Student: A proline sits at the start of a helix in this site, right after a histidine. What protein is this?

Tutor: The target is a stress-response A/B barrel domain-containing protein from Actinomycetes, and the binder is an antibody Fv. Every structure and binding effect here is computed, with nothing measured.

Student: Here is the target sequence: MTVHMGMLTLVETSTLADRESIRDGLEALVGVVPGLEKADVHFDLGLKDGNAALVFAMTFDSEESWRGYGAHPAHVAVIQERIAPVLASKSFVQIDGPLA

And the starting antibody: VH: DVQLQESGPSLVKPSQTLSLTCSVTGDSVSSNLWSWIRKFPGNRLEYMGYVFGEDIANYNPSLKSRISITRDTSKNQYYLDLNSVTTEDTATYYCANNPPEYWGQGTLVTVSA VL: DIVLTQSPATLSVTPGNSVSLSCRASQSVGDLLHWYQQKSHESPRLLIKYASRRVSGIPSRFRGRGRGTRFRLSINSVETEDFGMYFCQQIGGPSITFGGGTKLEIK

Modelled complex:
């Protein structure tokens, strides 16, 4: 299993609705993107200034499935329509799963 | 509003490379999804491919060995190169954004000896 | 590739009547399906995004529905400006594809 994990920092003008739109878009990719088994998306609690706005963990059955996800039109649509308009910065990692 | 306009030759000989330019105003070619679509005689549409962001490209598998979509951000243009054309590549070619919402006018390209 | 089959290929209708156009996907695409209209000598026009979300400026007589493999575009009380080609497009597969189109023509 391969987990693609990321933290997204959003622009200061972003809203709760923007974070919800990103979560809904990422979760909806399960059952659409081949080999994507799970999408875990959680919002930051706001306990410290400067935190990312949300974290996601996308769990794939294989590294090959993760490679196909990168250019998949459904994923690209989530990026272009929901993430890019409000994105300030991002950080990603791919690790062995599951996360437990 | 976003505007797109295709330019390039209207006649290409078999085995040559079809090269088209899309000029974009109202948005940056560096920041969104930019695509090429063609319509064959008989009203069949084919999605040829797109470029997105810094380094993502997605090409129709039937064209993958012949197609290249590239960008020039300084001119705010993006390009279609389709190698080794045949008469079956005769079509009206459109450039478009995502999903697409804005389309160019379309340019008829005839492949004929 | 996900094949989109549109039916019927041609639909003849008298203005004022209502019609329903079908698009069937060879695999589930969720709601990741769009509808376009193309009139003679024009570029395609996006009508419906994500199966059911009408684009701003599109008349309310156009309605989309469906999920998975079966989708429909309904046009209530067809007007003369509605005649032309209609295409569905999916973005749920690894490659984007269009359906073969339905020609809506005057009866």
């Amino acid at each position: 299993m391969t987990v693609h994990m990321g933290m997204l920092t959003l622009v200061e003008t972003s809203t709760l609705a923007d974070r919800e739109s990103i979560r809904d878009g990422l979760e909806a990719l399960v059952g659409v993107v081949p080999g994507l088994e799970k999408a875990d998306v959680h919002f930051d609690l706001g306990l410290k200034d400067g935190n990312a706005a949300l974290v996601f963990a996308m769990t794939f059955d294989s590294e090959e499935s993760w490679r196909g996800y990168g250019a998949h039109p459904a994923h690209v649509a989530v990026i272009q329509e929901r993430i890019a308009p409000v994105l300030a910065s991002k950080s990603f990692v791919q690790i062995d799963g599951p996360l437990a | 509003d976003v505007q797109l306009q295709e330019s390039g030759p209207s006649l290409v000989k078999p085995s040559q490379t079809l090269s088209l330019t899309c000029s974009v105003t109202g948005d940056s070619v560096s920041s969104n999804l930019w695509s090429w679509i063609r319509k064959f005689p008989g009203n069949r549409l084919e999605y040829m491919g797109y470029v997105f962001g810094e380094d993502i490209a997605n090409y129709n598998p039937s064209l993958k060995s012949r197609i290249s979509i590239t960008r020039d951000t300084s001119k705010n243009q993006y390009y279609l190169d389709l190698n080794s054309v045949t008469t079956e590549d005769t079509a009206t070619y459109y450039c478009a954004n995502n999903p697409p919402e804005y389309w160019g006018q379309g340019t008829l390209v005839t492949v004929s000896a | 590739d996900i094949v989109l089959t549109q039916s019927p290929a041609t639909l003849s209708v008298t203005p004022g009547n209502s019609v329903s156009l079908s698009c069937r996907a060879s695999q589930s695409v969720g709601d990741l399906l769009h509808w376009y209209q193309q009139k003679s000598h024009e570029s395609p026009r996006l009508l419906i995004k994500y199966a059911s979300r009408r684009v701003s400026g599109i008349p309310s007589r156009f309605r989309g529905r469906g999920r998975g493999t079966r989708f429909r575009l309904s046009i209530n009380s067809v007007e003369t400006e509605d005649f032309g080609m209609y295409f569905c497009q999916q973005i749920g597969g690894p490659s984007i594809t269009f359906g073969g189109g339905t020609k809506l023509e005057i009866k």

How do they meet?

Tutor: Numbering is sequential along each chain, and residues without a chain label are the target's. Heavy-chain Tyr50 and Asn58 hydrogen-bond to the Ala71 backbone, while heavy-chain Phe52 lies against Val76, Ile79 and Gln80. Light-chain Ile96 rests on that proline, Pro73, and light-chain Tyr50 hydrogen-bonds to Glu81.

Student: What about heavy-chain Phe52 to Ser and Asn58 to Phe, with light-chain Gly93 to Tyr?

Tutor: That is a large predicted loss, with no reliable pose. Serine cannot cover the patch that Phe52 covers, phenylalanine cannot make Asn58's hydrogen bond, and tyrosine adds bulk where Gly93 grazes His72 and Pro73. Any of these could be responsible.

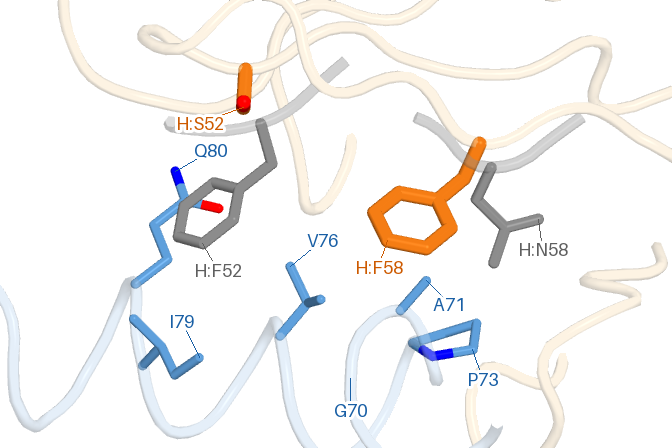
Heavy-chain Phe52 to Ser and Asn58 to Phe, overlaid on the earlier pose near Ala71, Val76, Ile79 and Gln80, with old side chains gray, new ones orange and target residues blue. In every panel, a dashed line is a polar contact in that particular model; the discussion ignores those that don't recur across predictions.

Student: Heavy-chain Asn98 to Ser, with light-chain Leu32 to Phe?

Tutor: This mutant is superior by the score and becomes the incumbent. In light-chain CDR1, leucine packs only on Val32, whereas the ring also reaches nonpolar Ala28, Leu29 and Ala74. In heavy-chain CDR3, serine gives up asparagine's hydrogen bond to Gln80 and just brushes it. The pairing leaves the credit unassigned.

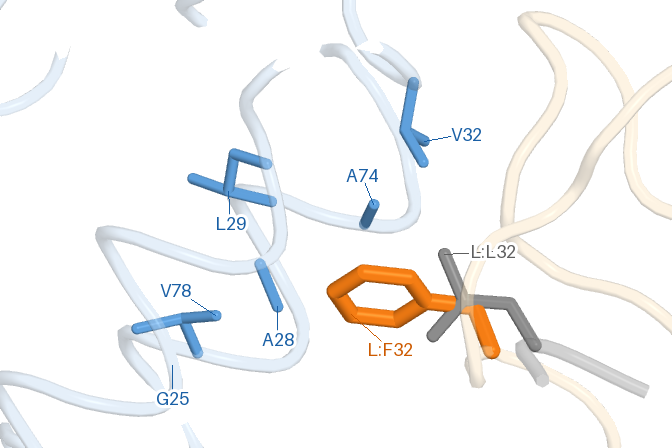
Light-chain Leu32 to Phe beside Ala28, Leu29, Val32 and Ala74.

Student: Heavy-chain Asn32 to Trp and light-chain Val29 to Ile?

Tutor: The prediction is essentially unchanged, so the incumbent stays. Tryptophan trades a hydrogen bond to Gln80 for packing on Gln80 and Pro85, and the heavy-chain Leu33 backbone picks up a bond to Gln80, perhaps compensating. Light-chain residue 29 hardly reaches Val32 either way.

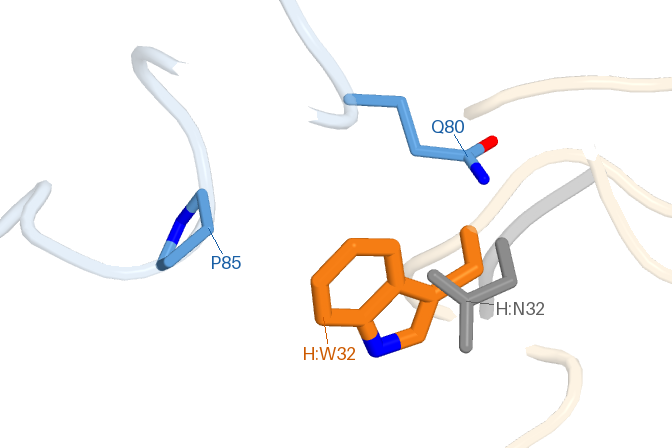
Heavy-chain Asn32 to Trp beside Gln80 and Pro85.

Student: Light-chain Ile96 to Phe?

Tutor: It is computed to be strongly unfavorable. Isoleucine in CDR3 fits against Pro73, but phenylalanine yields no trustworthy complex. Both are hydrophobic, so the ring's size or shape is the likely problem.

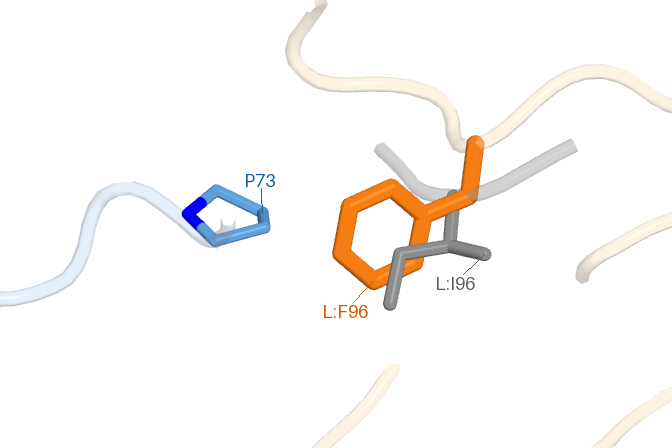
Light-chain Ile96 to Phe beside Pro73.

Student: And light-chain Arg53 to Met, Ile91 to Asp and Gly93 to Thr?

Tutor: Together they are far inferior by the score, and the pose is uncertain. Methionine removes a positive charge near Arg82. Ile91 bonds backbone to backbone with Ala74, and aspartate may bury a charge there, while threonine could crowd His72 and Pro73. The effects cannot be separated.

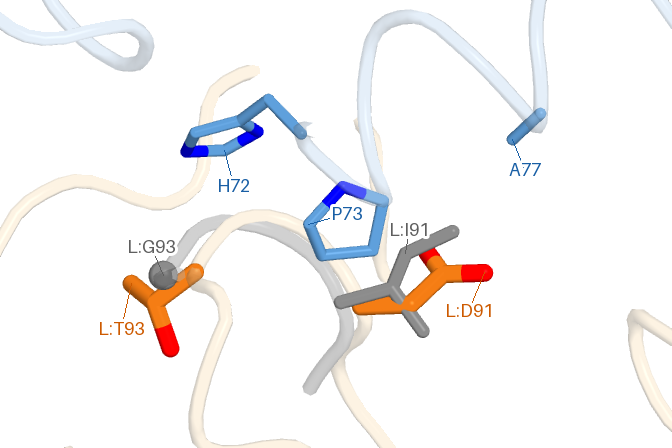
Light-chain Ile91 to Asp and Gly93 to Thr near His72, Pro73 and Ala77.

Student: Heavy-chain Tyr50 to Arg, with light-chain Phe32 to Val?

Tutor: A large predicted loss follows, with no dependable binding mode. Arginine puts a charge where tyrosine bonds to Ala71 and covers Val76. Valine is probably too short for the patch around Leu29 and Val32. Either change might suffice.

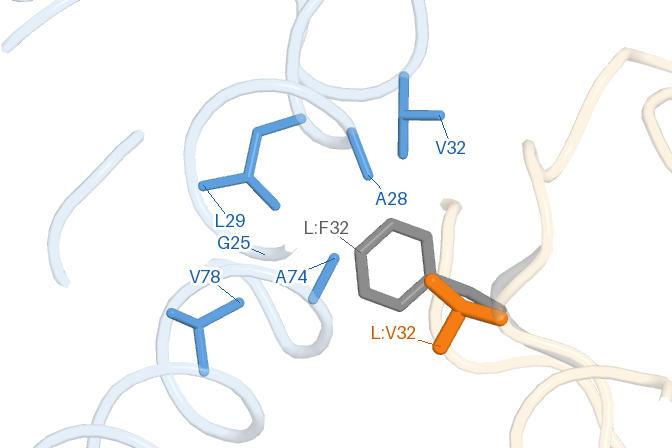
Light-chain Phe32 to Val, overlaid on the earlier pose near Ala28, Leu29, Val32 and Ala74.

Student: What if light-chain Phe32 goes to Leu alone?

Tutor: It scores about level with the incumbent, which keeps phenylalanine. Packing shrinks back to Val32, and heavy-chain Asn32 and Pro99 lose their contacts with Gln80 and Glu81. The ring's wider reach thus seems to count for little, suggesting that heavy-chain Ser98 contributes to the earlier gain.

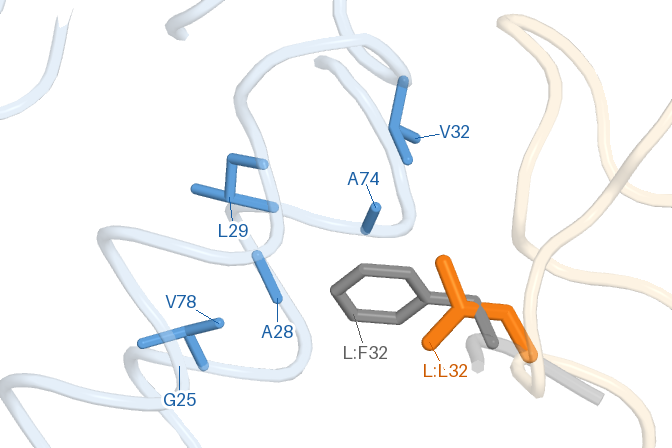
Light-chain Phe32 to Leu near Ala28, Leu29, Val32 and Ala74.

Student: Heavy-chain Asn32 to Tyr?

Tutor: The computed effect is neutral, and the mutation is not kept. Like tryptophan, tyrosine packs on Gln80 instead of hydrogen-bonding to it, and the heavy-chain Leu33 backbone supplies a bond. This CDR1 position appears tolerant.

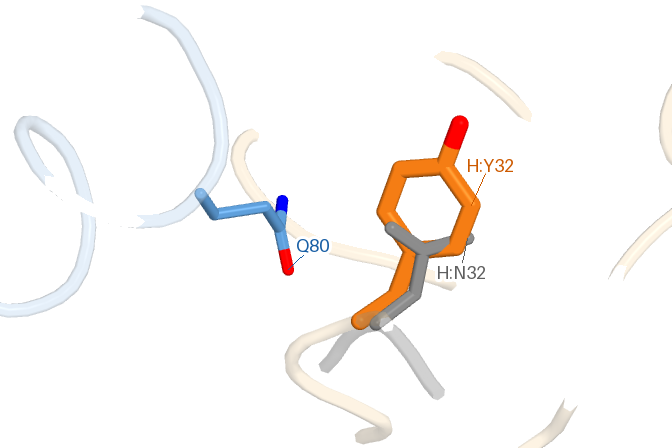
Heavy-chain Asn32 to Tyr beside Gln80.

Student: Light-chain Gly92 to Pro?

Tutor: That mutant is computed to be very unfavorable and has no convincing pose. Glycine's backbone hydrogen-bonds to His72. Proline lacks an amide hydrogen and restricts the backbone, so it plausibly breaks that bond or distorts CDR3.

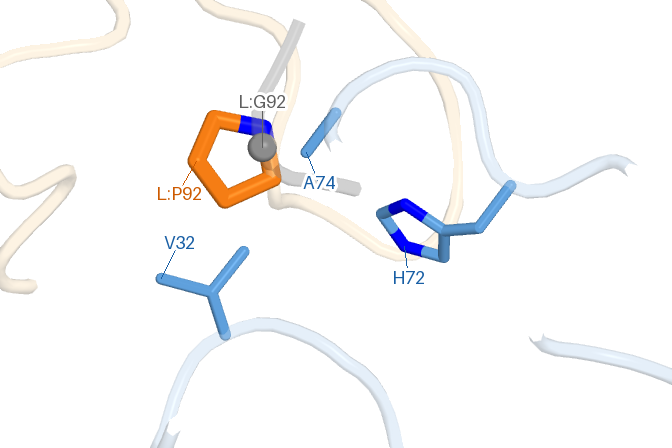
Light-chain Gly92 to Pro near Val32, His72 and Ala74.

Student: Heavy-chain Pro99 to Phe?

Tutor: This is a predicted gain, giving a new incumbent. Proline in CDR3 leans on Glu81, whereas phenylalanine lies against Pro73, Val76 and Ala77, a nonpolar helix face that should suit a ring. Gln80 also changes partners, leaving heavy-chain Asn32 to bond with heavy-chain Ser98 and the heavy-chain Leu33 backbone.

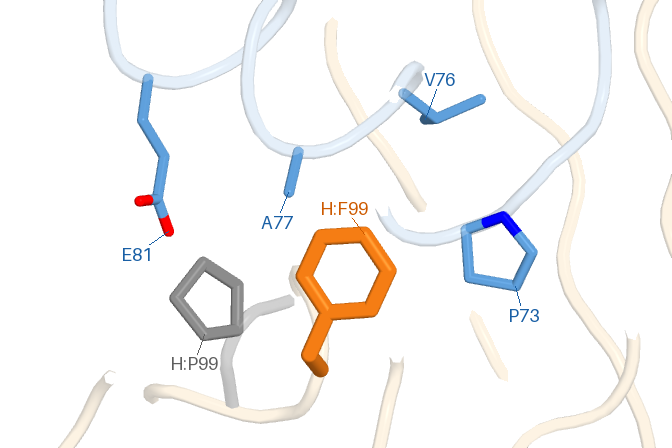
Heavy-chain Pro99 to Phe near Pro73, Val76, Ala77 and Glu81.

Student: Heavy-chain Tyr50 to Ala?

Tutor: It is inferior by the score. Tyrosine in CDR2 bonds to the Ala71 backbone and packs on Pro73 and Val76, while alanine holds no lasting contact. Heavy-chain Phe52 also loses Ile79, and heavy-chain Phe99 loses Pro73, so the tyrosine may support its neighbors.

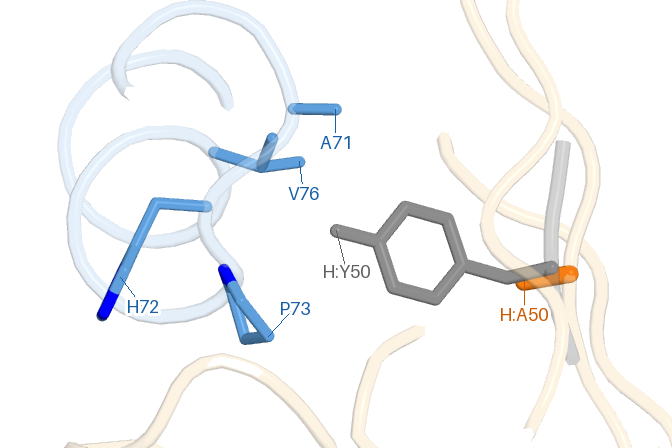
Heavy-chain Tyr50 to Ala near Ala71, Pro73 and Val76.

Student: Heavy-chain Leu33 to His, with light-chain Lys49 to Tyr?

Tutor: The pair brings a large predicted loss. Histidine packs on Val76 and Gln80 and hydrogen-bonds to Gln80 in place of leucine's backbone, and heavy-chain Asn32 regains its bond. However, framework Lys49 has a salt bridge with Glu81, and tyrosine makes no stable contact. Losing that bridge or partly burying a polar histidine could be costly.

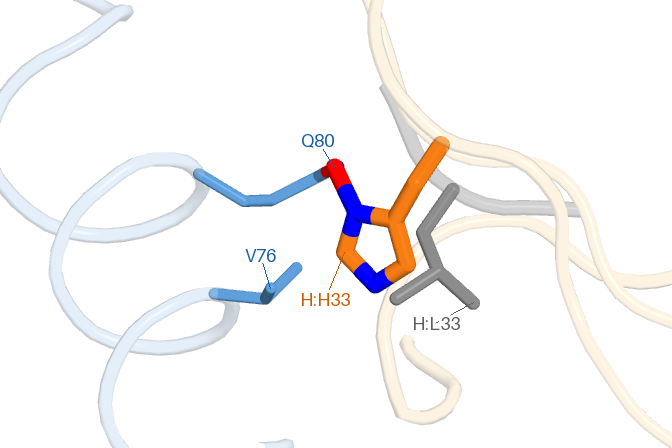
Heavy-chain Leu33 to His beside Val76 and Gln80.

Student: Light-chain Arg53 to Gln?

Tutor: The score hardly moves, and arginine stays. Glutamine removes the like charge near Arg82 without forming a steady contact, but the bridge from light-chain Lys49 to Glu81 disappears too. The effects may cancel, or both may be small.

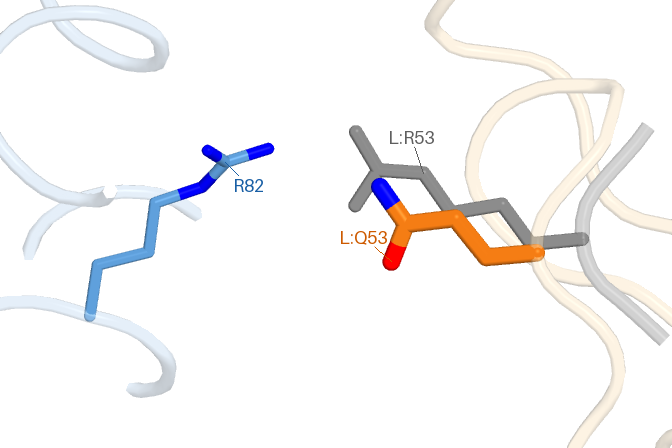
Light-chain Arg53 to Gln near Arg82.

Student: Heavy-chain Ser98 to Asp and light-chain Pro94 to Asn?

Tutor: Neither gain nor loss is predicted, so the incumbent stands. Aspartate keeps the bond to Gln80 and adds packing, but sits near the like charge of Glu81. Heavy-chain Leu33 loses its bond to Gln80, and heavy-chain Phe99 loses Pro73. Asparagine, like proline, only skims His72 and Pro73.

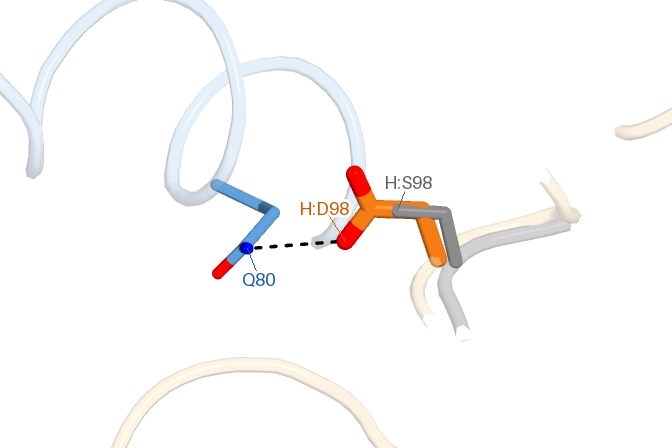
Heavy-chain Ser98 to Asp beside Gln80.

Student: Heavy-chain Asn32 to Gly, with light-chain Ile91 to Leu and Pro94 to Asn?

Tutor: This mutant is computed to be favorable and replaces the incumbent. Glycine grazes Gln80 as asparagine does, leucine keeps the backbone bond to Ala74, and Asn94 adds only a faint touch on Pro34. Heavy-chain Tyr50 and Phe99 both stop packing on Pro73. The contacts do not explain the gain, and no single mutation can claim it.

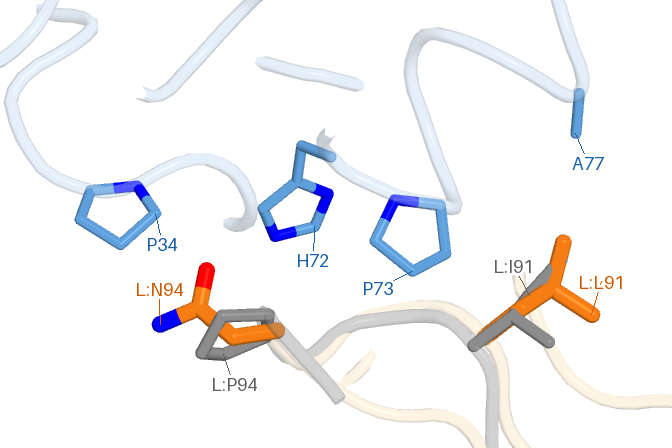
Light-chain Ile91 to Leu and Pro94 to Asn near Pro34, His72, Pro73 and Ala77.

Student: Which design is best overall?

Tutor: That last mutant, which is far superior to the start by the score and has a confidently modelled interface. It carries heavy-chain Gly32, Ser98 and Phe99, and light-chain Phe32, Leu91 and Asn94.

Its sequence is: VH: DVQLQESGPSLVKPSQTLSLTCSVTGDSVSSGLWSWIRKFPGNRLEYMGYVFGEDIANYNPSLKSRISITRDTSKNQYYLDLNSVTTEDTATYYCANSFPEYWGQGTLVTVSA VL: DIVLTQSPATLSVTPGNSVSLSCRASQSVGDFLHWYQQKSHESPRLLIKYASRRVSGIPSRFRGRGRGTRFRLSINSVETEDFGMYFCQQLGGNSITFGGGTKLEIK

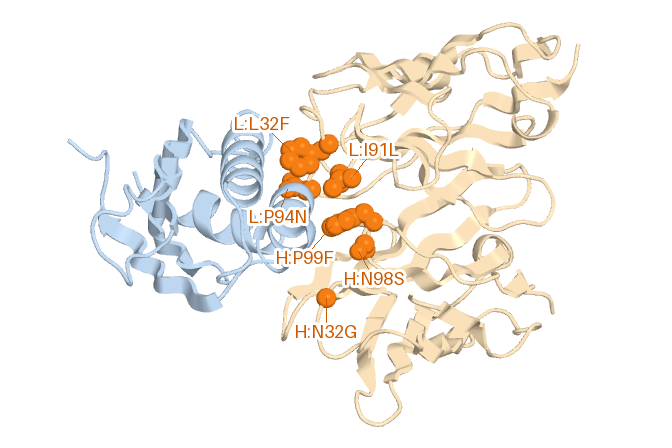
The final complex, with the target pale blue, the binder pale orange and side chains that differ from the start as orange spheres.

Student: So what does this target want?

Tutor: The predictions favor aromatic cover for the helix face around Val76, from heavy-chain Tyr50 and Phe99, with Phe52 alongside. They favor aliphatic light-chain Ile96 against Pro73, and phenylalanine or leucine at light-chain 32 against Val32.

Polar contacts surround that core. Heavy-chain Tyr50 and Asn58 bond to Ala71, and the backbones of light-chain Gly92 and Leu91 bond to His72 and Ala74. Small heavy-chain Ser98 meets Gln80, while light-chain Lys49 and Tyr50 meet Glu81. Heavy-chain 32 accepts varied side chains.

The predictions argue against phenylalanine at light-chain 96, proline at light-chain 92 and alanine at heavy-chain 50. Charges at heavy-chain 50 or light-chain 91, and bulk at light-chain 93, are also suspect, though they appear only alongside other mutations.